Fitting a helical minibinder to a charged and aromatic surface

How does a small protein hold on to a surface where aromatic rings lie among charged side chains? Covering a ring takes nonpolar surface, but covering a charge strips away its water, and that cost has to be repaid by a well-placed partner. This is the problem posed by our target, a DUF1566 domain-containing protein from Burkholderiales, whose site is spread over strands and loops.

Here is the target sequence: MSHADQAATAAPAASPSLKTIPATIGAPFEGGIYAGIARGQNGQPDEHLILLPGDEKLNWDAAVAFAAAAGGRLPTRREQSLLFANLKEEFKEAWYWSGEQHEVDTDYAWYQYFYDGSQDTLRKSVAGRARAVRSIAI

And here is the starting design, a minibinder of 73 residues: MEKYGIDLEEIAKAILKESADNDDEQELVSNAYESFRQIIAEENPEELTEDELDDLEVEFIRIYRKLVRERLQ

Structure prediction before any mutation:
Amino acid sequence: MSHADQAATAAPAASPSLKTIPATIGAPFEGGIYAGIARGQNGQPDEHLILLPGDEKLNWDAAVAFAAAAGGRLPTRREQSLLFANLKEEFKEAWYWSGEQHEVDTDYAWYQYFYDGSQDTLRKSVAGRARAVRSIAI
Amino acid sequence: MEKYGIDLEEIAKAILKESADNDDEQELVSNAYESFRQIIAEENPEELTEDELDDLEVEFIRIYRKLVRERLQ
Repeated sequence: MSHADQAATAAPAASPSLKTIPATIGAPFEGGIYAGIARGQNGQPDEHLILLPGDEKLNWDAAVAFAAAAGGRLPTRREQSLLFANLKEEFKEAWYWSGEQHEVDTDYAWYQYFYDGSQDTLRKSVAGRARAVRSIAI
Repeated sequence: MEKYGIDLEEIAKAILKESADNDDEQELVSNAYESFRQIIAEENPEELTEDELDDLEVEFIRIYRKLVRERLQ
């Protein structure tokens, strides 16, 4: 059964894009914690979202660099809402930087407060918590 | 009203009283947050854990936004 991997593909699709997805939100997956499916926006495909290890208190530019060094990125606001719904216990009850800048004044960026899921902006120079995510194609 | 011996509402009101008249909410809150951190660092630099500081910062922001929005009404 050395080739069970080839026979174990879930669909007739090409094997390079096929992954064995955890049945449980919160399970270890691909070097992090499985957060579920993040719905695509503006015609983009849905993706599997993975919460990566590491939790740092940094200004926004350093938070972006931290997330990149972890092999990921800061989550979008929509992804932070998913993380709040699915993996709240993995966050401190503190505010966390998102990867989204204010639409008009890019001295500011969005954050989410993980106690109640509310979202607002602060100046990028302010230190806030950061955790990285990574997406994997379905 | 007090958290870890710190009266957050008193600090928030003092910061608001000294704030610039023409700043919008984002600027008021960001400046206040930086002022708050400076006050805490000067008054209690080694007595609070990082989690306790996070608690204070979140509650301060909540109180301060409420005060700013009330002034604008």

Every structure and outcome you will meet comes from computed predictions of the interface, with no affinity measured.

The binder starts with its second and third helices against the target. On the second, Ser30, Asn31 and Glu34 gather around the target's Arg123, while Tyr33 rests on the target's Trp95 and Val126. On the third, acidic side chains meet the target's Lys57, Lys92 and Arg129, and Arg65 and Arg69 pair with the target's Asp120. We compare each mutant with the best design so far, which I call the reference. Mutations are always in the binder.

We begin with threonine in place of Gln26, tyrosine in place of Asp54 and serine in place of Glu57. This mutant is predicted to bind far worse. In the reference, Gln26 lies against the target's Tyr108 and hydrogen-bonds to its Thr121. Both acids form salt bridges with the target's Lys57, and Asp54 also reaches its Arg129. The mutant cannot be placed reliably on the target. Taking two acids away from a basic patch is a plausible cause, though the mutations are not separated.

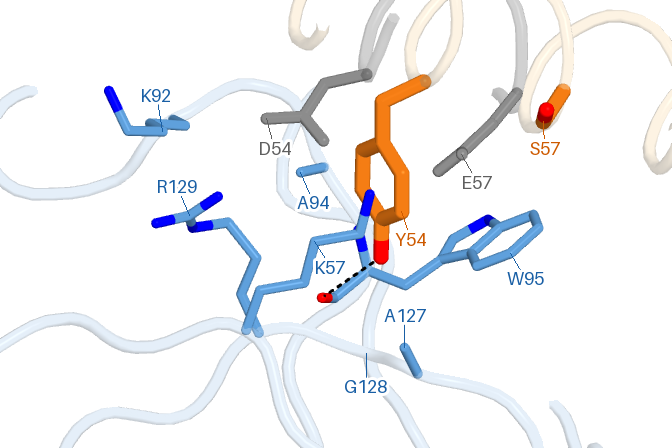
Tyrosine in place of Asp54 and serine in place of Glu57 near the target's Lys57, Trp95 and Arg129, with old side chains gray, new ones orange and target residues blue. Here and below, any dashes link polar atoms that lie close in one sampled model; the text goes by what most predictions agree on, which may be fewer bonds.

Next come phenylalanine in place of Gln26, asparagine in place of Tyr33 and isoleucine in place of Val58. Predicted affinity falls steeply. Asparagine lacks the ring that Tyr33 lays on the target's Trp95 and Val126, phenylalanine cannot repeat glutamine's hydrogen bond, and isoleucine adds bulk where Val58 meets the target's Ala94. With no trustworthy model of the new complex, we cannot tell which matters.

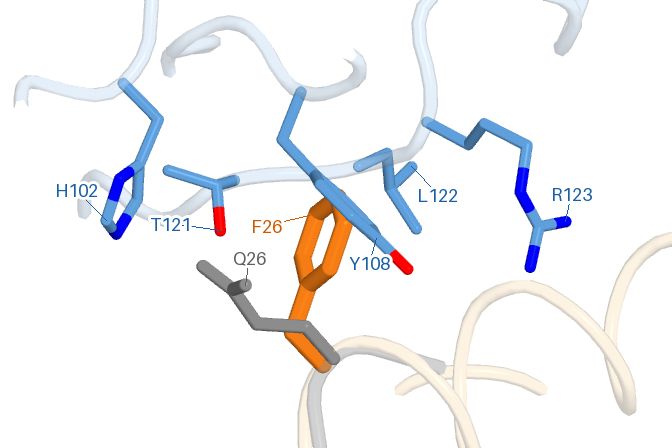
Phenylalanine in place of Gln26, laid onto the reference pose, near the target's His102, Tyr108 and Thr121.

Now take aspartate in place of Gln26 and lysine in place of Glu57. The result is expected to be a much weaker binder. Its position on the target is uncertain, so we reason from the reference. The binder's Glu57 pairs with the target's Lys57, and a lysine would probably turn that attraction into repulsion. The short aspartate may also fail to reach the target's Tyr108 and Thr121.

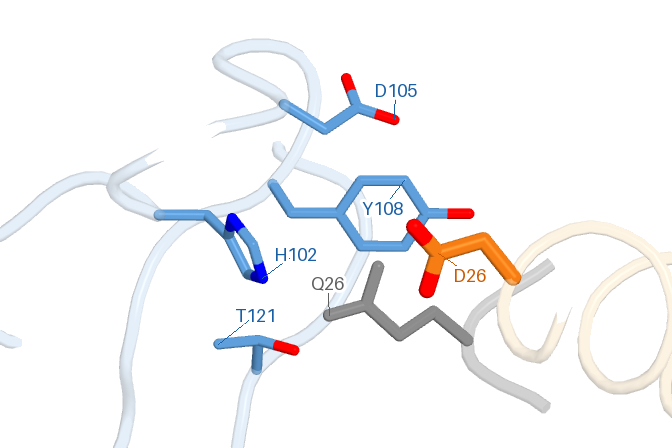
Aspartate in place of Gln26, with the target's His102, Asp105, Tyr108 and Thr121.

Proline in place of Ser30 is predicted to diminish binding greatly. The serine sits against the target's Arg123 and hydrogen-bonds to its backbone, whereas the mutant has no dependable bound arrangement. Proline has neither a hydroxyl nor the amide hydrogen that a helix uses, so it probably costs the contact and distorts the second helix too.

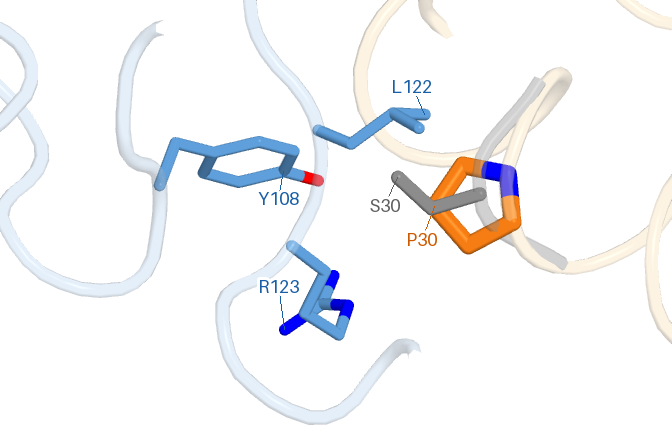
Proline in place of Ser30, beside the target's Tyr108, Leu122 and Arg123.

With lysine in place of Asp55, on the third helix, predicted affinity rises. Both the old and new side chains only graze the target's Glu93, and elsewhere the binder's Glu27 loses its salt bridge to the target's Arg123. Direct contacts therefore explain little. Charges act at a distance, however, and a positive residue may suit the neighborhood of that glutamate better than a negative one. This mutant becomes the reference.

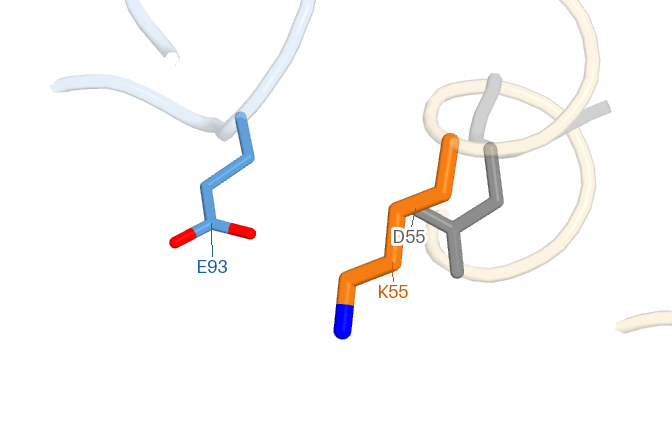
Lysine in place of Asp55, near the target's Glu93.

On that background, tryptophan in place of Glu34 is predicted to bind far worse. In the current reference, Glu34 leans on the target's Val126. The tryptophan touches both Ser125 and Val126 of the target, but the binder's Tyr33 loses its hydrogen bond to the target's Trp95. My inference is that a bulky neutral ring fits poorly where an acid can lie near the target's Arg123.

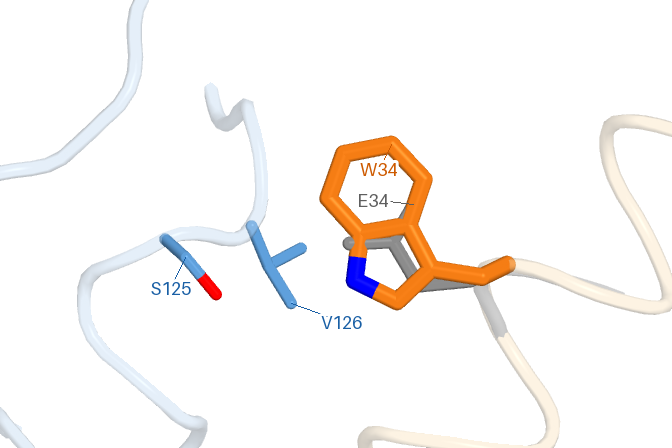
Tryptophan in place of Glu34, with the target's Ser125 and Val126.

The next mutant has methionine in place of Tyr33 and glutamine in place of Arg37. It is expected to be a much stronger binder. Methionine keeps the contact with the target's Val126 and gives up tyrosine's contacts with its Trp95. Where Arg37 holds a positive charge near the target's Lys57, glutamine is neutral and hydrogen-bonds to the backbone of the target's Ala127.

The third helix responds as well. Its Glu57 gains a hydrogen bond to the target's Trp95, and its Val58 and Arg62 engage the target's Tyr115, although its Asp54 loses the salt bridge to the target's Lys57. Relief of repulsion and more room beside the tryptophan could both contribute. The mutations arrive together, and both pass into the new reference.

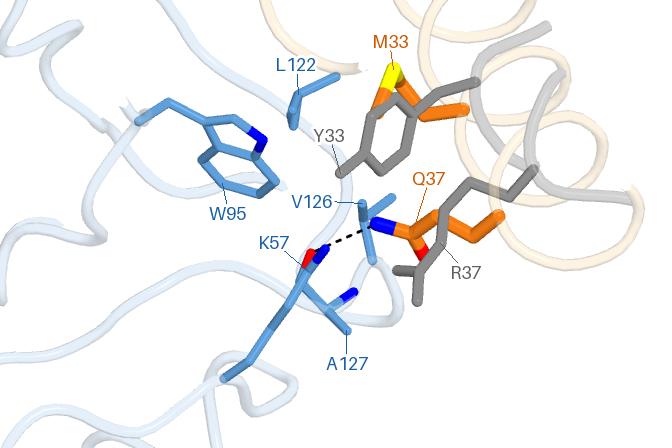
Methionine in place of Tyr33 and glutamine in place of Arg37, among the target's Lys57, Trp95, Val126 and Ala127.

Consider aspartate in place of Glu34 with valine in place of Glu57. The pair is predicted to diminish binding sharply. In this reference, Glu34 forms a salt bridge with the target's Arg123, hydrogen-bonds to its Ser125 and rests on its Val126. Aspartate, one carbon shorter, keeps only the salt bridge. Valine gives up Glu57's bonds to the target's Lys57 and Trp95 and merely brushes the ring. The binder's Gln37 also loses its hold on the target's backbone. Reach and polarity both seem to count, though we cannot divide the blame.

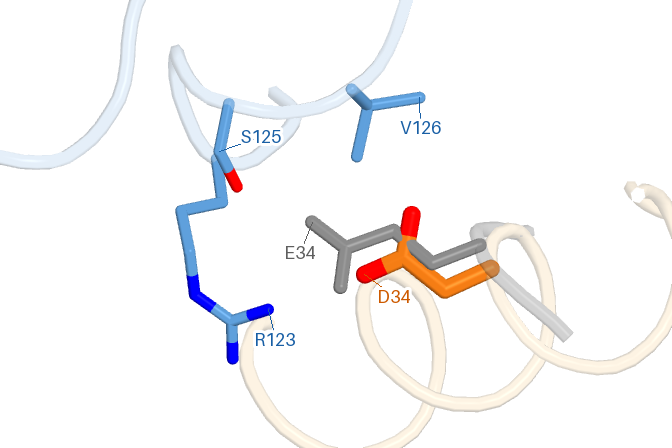
Aspartate in place of Glu34, with the target's Arg123, Ser125 and Val126.

Now we have leucine in place of Ile15, methionine in place of Gln26 and leucine in place of Ile61. This mutant is predicted to bind better. Position 15, on the first helix, has no lasting contact with the target either way. Met26 stays on the target's Tyr108 and trades a hydrogen bond to its Asp120 for contact with its His102. Leu61 stays on the target's Trp95 and Tyr113 and adds its Leu122. Broader nonpolar contact may explain the gain, which comes even as the binder's Arg62 lets go of the target's Tyr115. All three mutations join the reference.

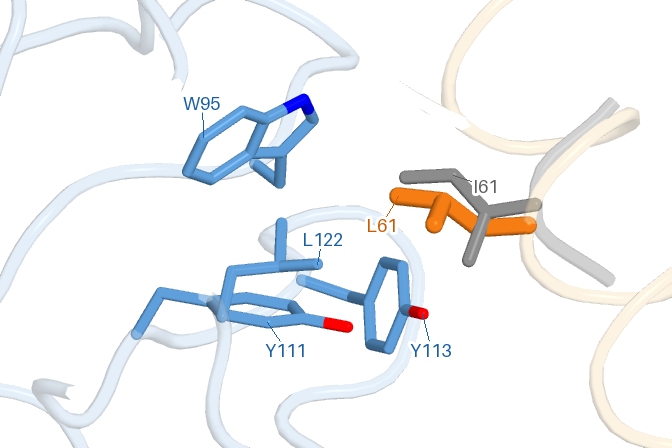
Leucine in place of Ile61, with the target's Trp95, Tyr111, Tyr113 and Leu122.

With aspartate in place of Pro45, predicted affinity falls a long way. The proline lies in a binder loop with no regular target contact, yet the mutant yields no convincing complex. Contacts do not explain this. Perhaps proline's rigidity helps set the angle between the two binding helices.

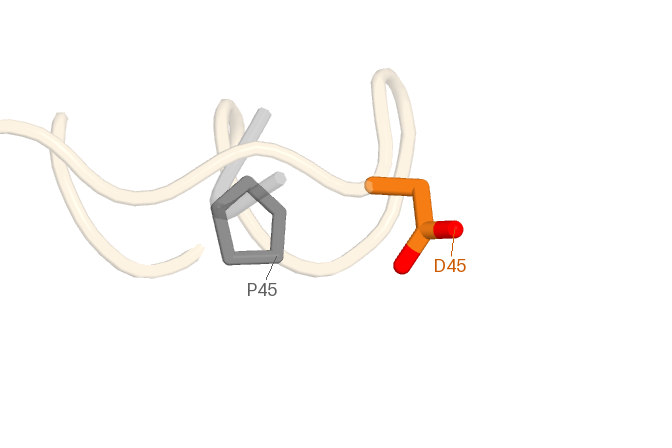
Aspartate in place of Pro45, laid onto the reference pose, with no target residue close enough to draw.

Isoleucine in place of Glu2 leaves predicted binding about the same. Neither side chain settles against the target, so this position near the start of the chain appears to tolerate quite different chemistry. The reference keeps its glutamate.

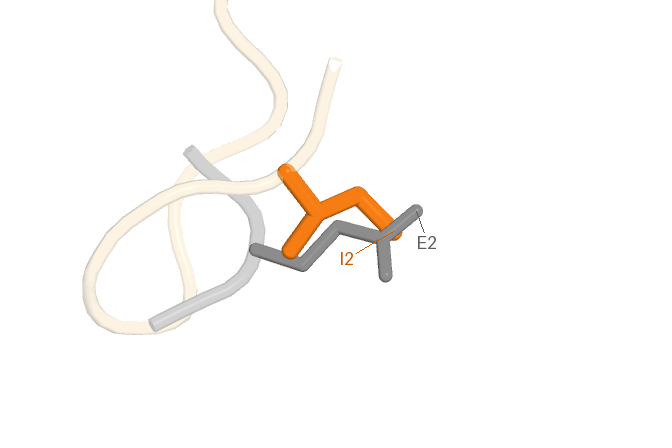
Isoleucine in place of Glu2, with no target residue near enough to show.

Lysine in place of Glu47 makes no real difference to predicted affinity. The charge is reversed, but this loop position has no steady partner on the target before or after, which probably accounts for the indifference. The mutation is not retained.

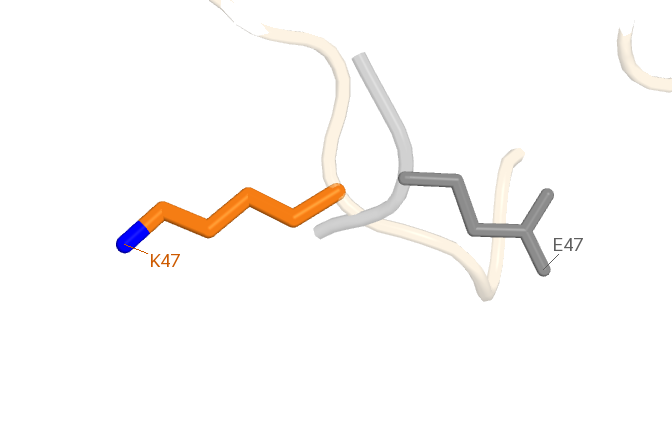
Lysine in place of Glu47, with no target residue within drawing distance.

Asparagine in place of Asp23, together with aspartate in place of Asn31, is expected to give a weaker binder. Position 23 is in a loop and does not engage the target in either form. At position 31, a hydrogen bond to the target's Arg123 becomes a salt bridge, while the binder's Leu61 slips off the target's Trp95. That lost packing may matter, but its cause is unclear. Notice that a new salt bridge does not guarantee a gain.

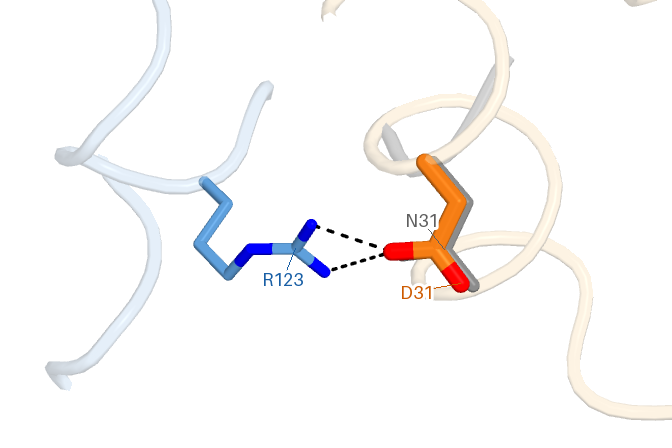
Aspartate in place of Asn31, beside the target's Arg123.

What about alanine in place of Val68? It is predicted to bind far worse. Val68 is on the third helix and makes no persistent target contact, and the mutant cannot be positioned with confidence. The interface offers no explanation. Possibly valine supports the binder's own packing, and the smaller alanine leaves a gap.

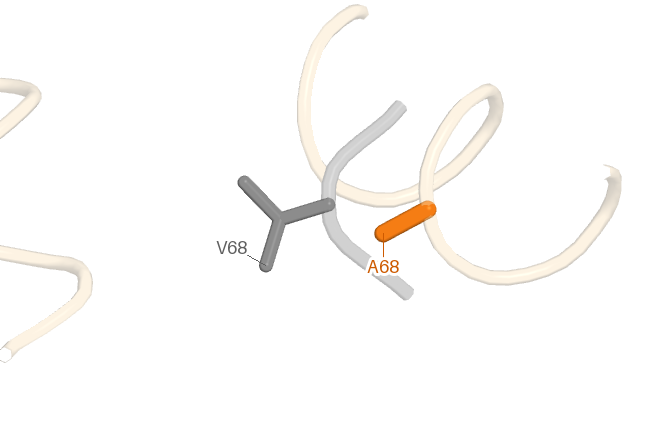
Alanine in place of Val68, laid onto the reference pose, with no target residue near enough to draw.

The next mutant combines glutamate in place of Lys17, isoleucine in place of Asn22 and glutamine in place of Leu67. It is expected to bind about as well as the reference, which stays as it is. These positions lie on the first helix, a loop and the third helix, and none holds a contact with the target before or after.

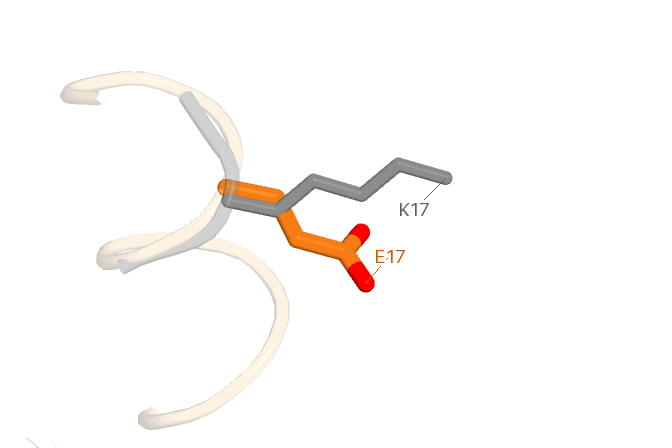
Glutamate in place of Lys17, with no target residue close enough to appear.

With arginine in place of Glu34, predicted affinity falls heavily. Arginine still hydrogen-bonds to the target's Ser125, but the salt bridge to its Arg123 and the contact with its Val126 are gone. The binder's Asn31 also loses its hydrogen bond to that target arginine. Like charges probably disrupt this cluster. Taken with the tryptophan and aspartate mutants, this suggests that the site favors glutamate's combination of charge and length.

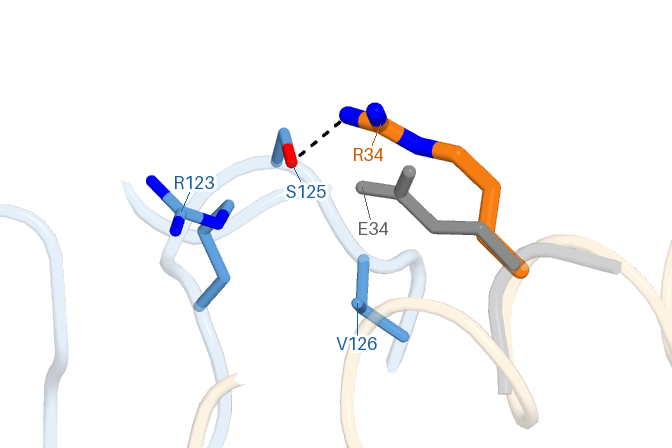
Arginine in place of Glu34, with the target's Arg123, Ser125 and Val126.

Then come arginine in place of Met33, serine in place of Arg62 and proline in place of Arg65. Together they are predicted to diminish binding severely. In the reference, Met33 lies on the target's Leu122 and Val126, and Arg62 only skims its Tyr115. Arg65 pairs with the target's Asp120 and hydrogen-bonds to its Tyr111 and the backbone of its Thr121. No reliable complex emerges for the mutant. Proline would remove that network and strain the helix, and arginine would put a charge on a nonpolar patch. Either might be enough.

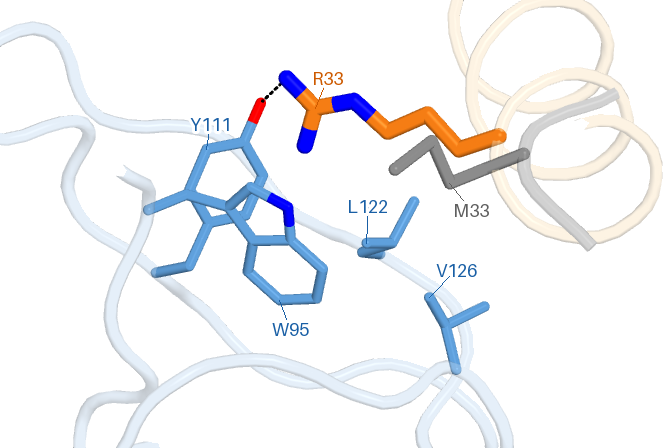
Arginine in place of Met33, near the target's Trp95, Tyr111, Leu122 and Val126.

Alanine in place of Glu10, with aspartate in place of Asn31, leaves predicted affinity essentially unchanged. Position 10, on the first helix, has no stable target contact, and Asp31 again turns a hydrogen bond with the target's Arg123 into a salt bridge. Neither mutant carrying this aspartate improves on the reference, and the difference between them may come from the accompanying mutations. We keep the reference.

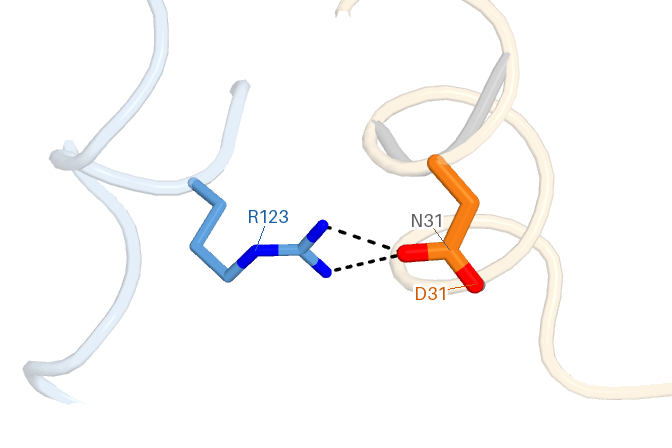
Aspartate in place of Asn31, shown with the target's Arg123.

Alanine in place of Met33 is predicted to bind about equally well. Alanine still touches the target's Val126 but no longer its Leu122. The binder's Leu61 also leaves that target leucine, and the binder's Glu57 loses its hydrogen bond to the target's Trp95. These contacts seem dispensable here, so a long side chain is apparently not required at position 33. Methionine stays in the reference.

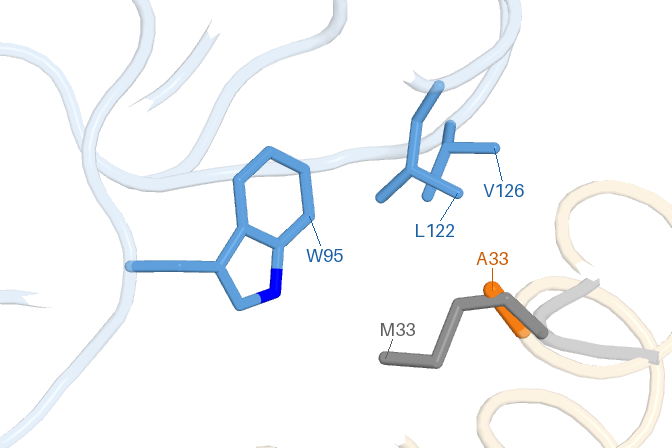
Alanine in place of Met33, with the target's Trp95, Leu122 and Val126.

The best design overall therefore carries leucine in place of Ile15, methionine in place of Gln26, methionine in place of Tyr33, glutamine in place of Arg37, lysine in place of Asp55 and leucine in place of Ile61. It is expected to be a far stronger binder than the starting design. Its interface is modelled with confidence, and in that model its Lys55 forms a salt bridge with the target's Glu93.

Here is its sequence: MEKYGIDLEEIAKALLKESADNDDEMELVSNAMESFQQIIAEENPEELTEDELDKLEVEFLRIYRKLVRERLQ

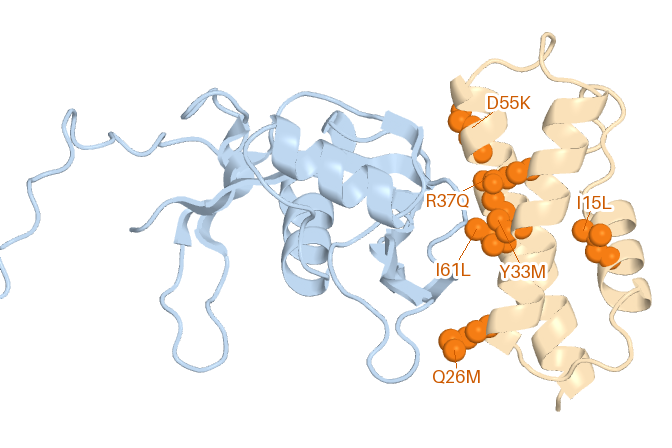
The whole final complex, with the target pale blue, the binder pale orange and the side chains that differ from the start as orange spheres.

So what does this target want? On the binder's second helix, the predictions favor a polar cluster around the target's Arg123: serine at 30, glutamate at 34, and asparagine at 31, where an acid brings no evident gain. They favor a modest nonpolar residue at 33, methionine or alanine, against the target's Val126. Methionine at 26, on the target's His102 and Tyr108, and neutral glutamine at 37, at the backbone of its Ala127, also belong to the favored design, though each is tested only alongside other mutations.

On the third helix, the predictions favor matched charges on either side of a nonpolar center. Acids at binder positions 50, 51, 54 and 57 face the target's Arg129, Lys92 and Lys57, lysine at 55 faces its Glu93, and arginines at 65 and 69 face its Asp120. Between them, the binder's Val58 and Leu61 cover the target's Ala94, Trp95, Tyr113 and Leu122. Of these, only position 55 is tested alone, and the rest we infer from modelled contacts and combined mutations.

The predictions argue against putting like charges together, stripping acids from the target's basic patch, placing tryptophan or arginine at position 34, and introducing proline into a binding helix. They also favor keeping the binder's Pro45 and Val68, which make no steady contact with the target but may hold the binding helices in place.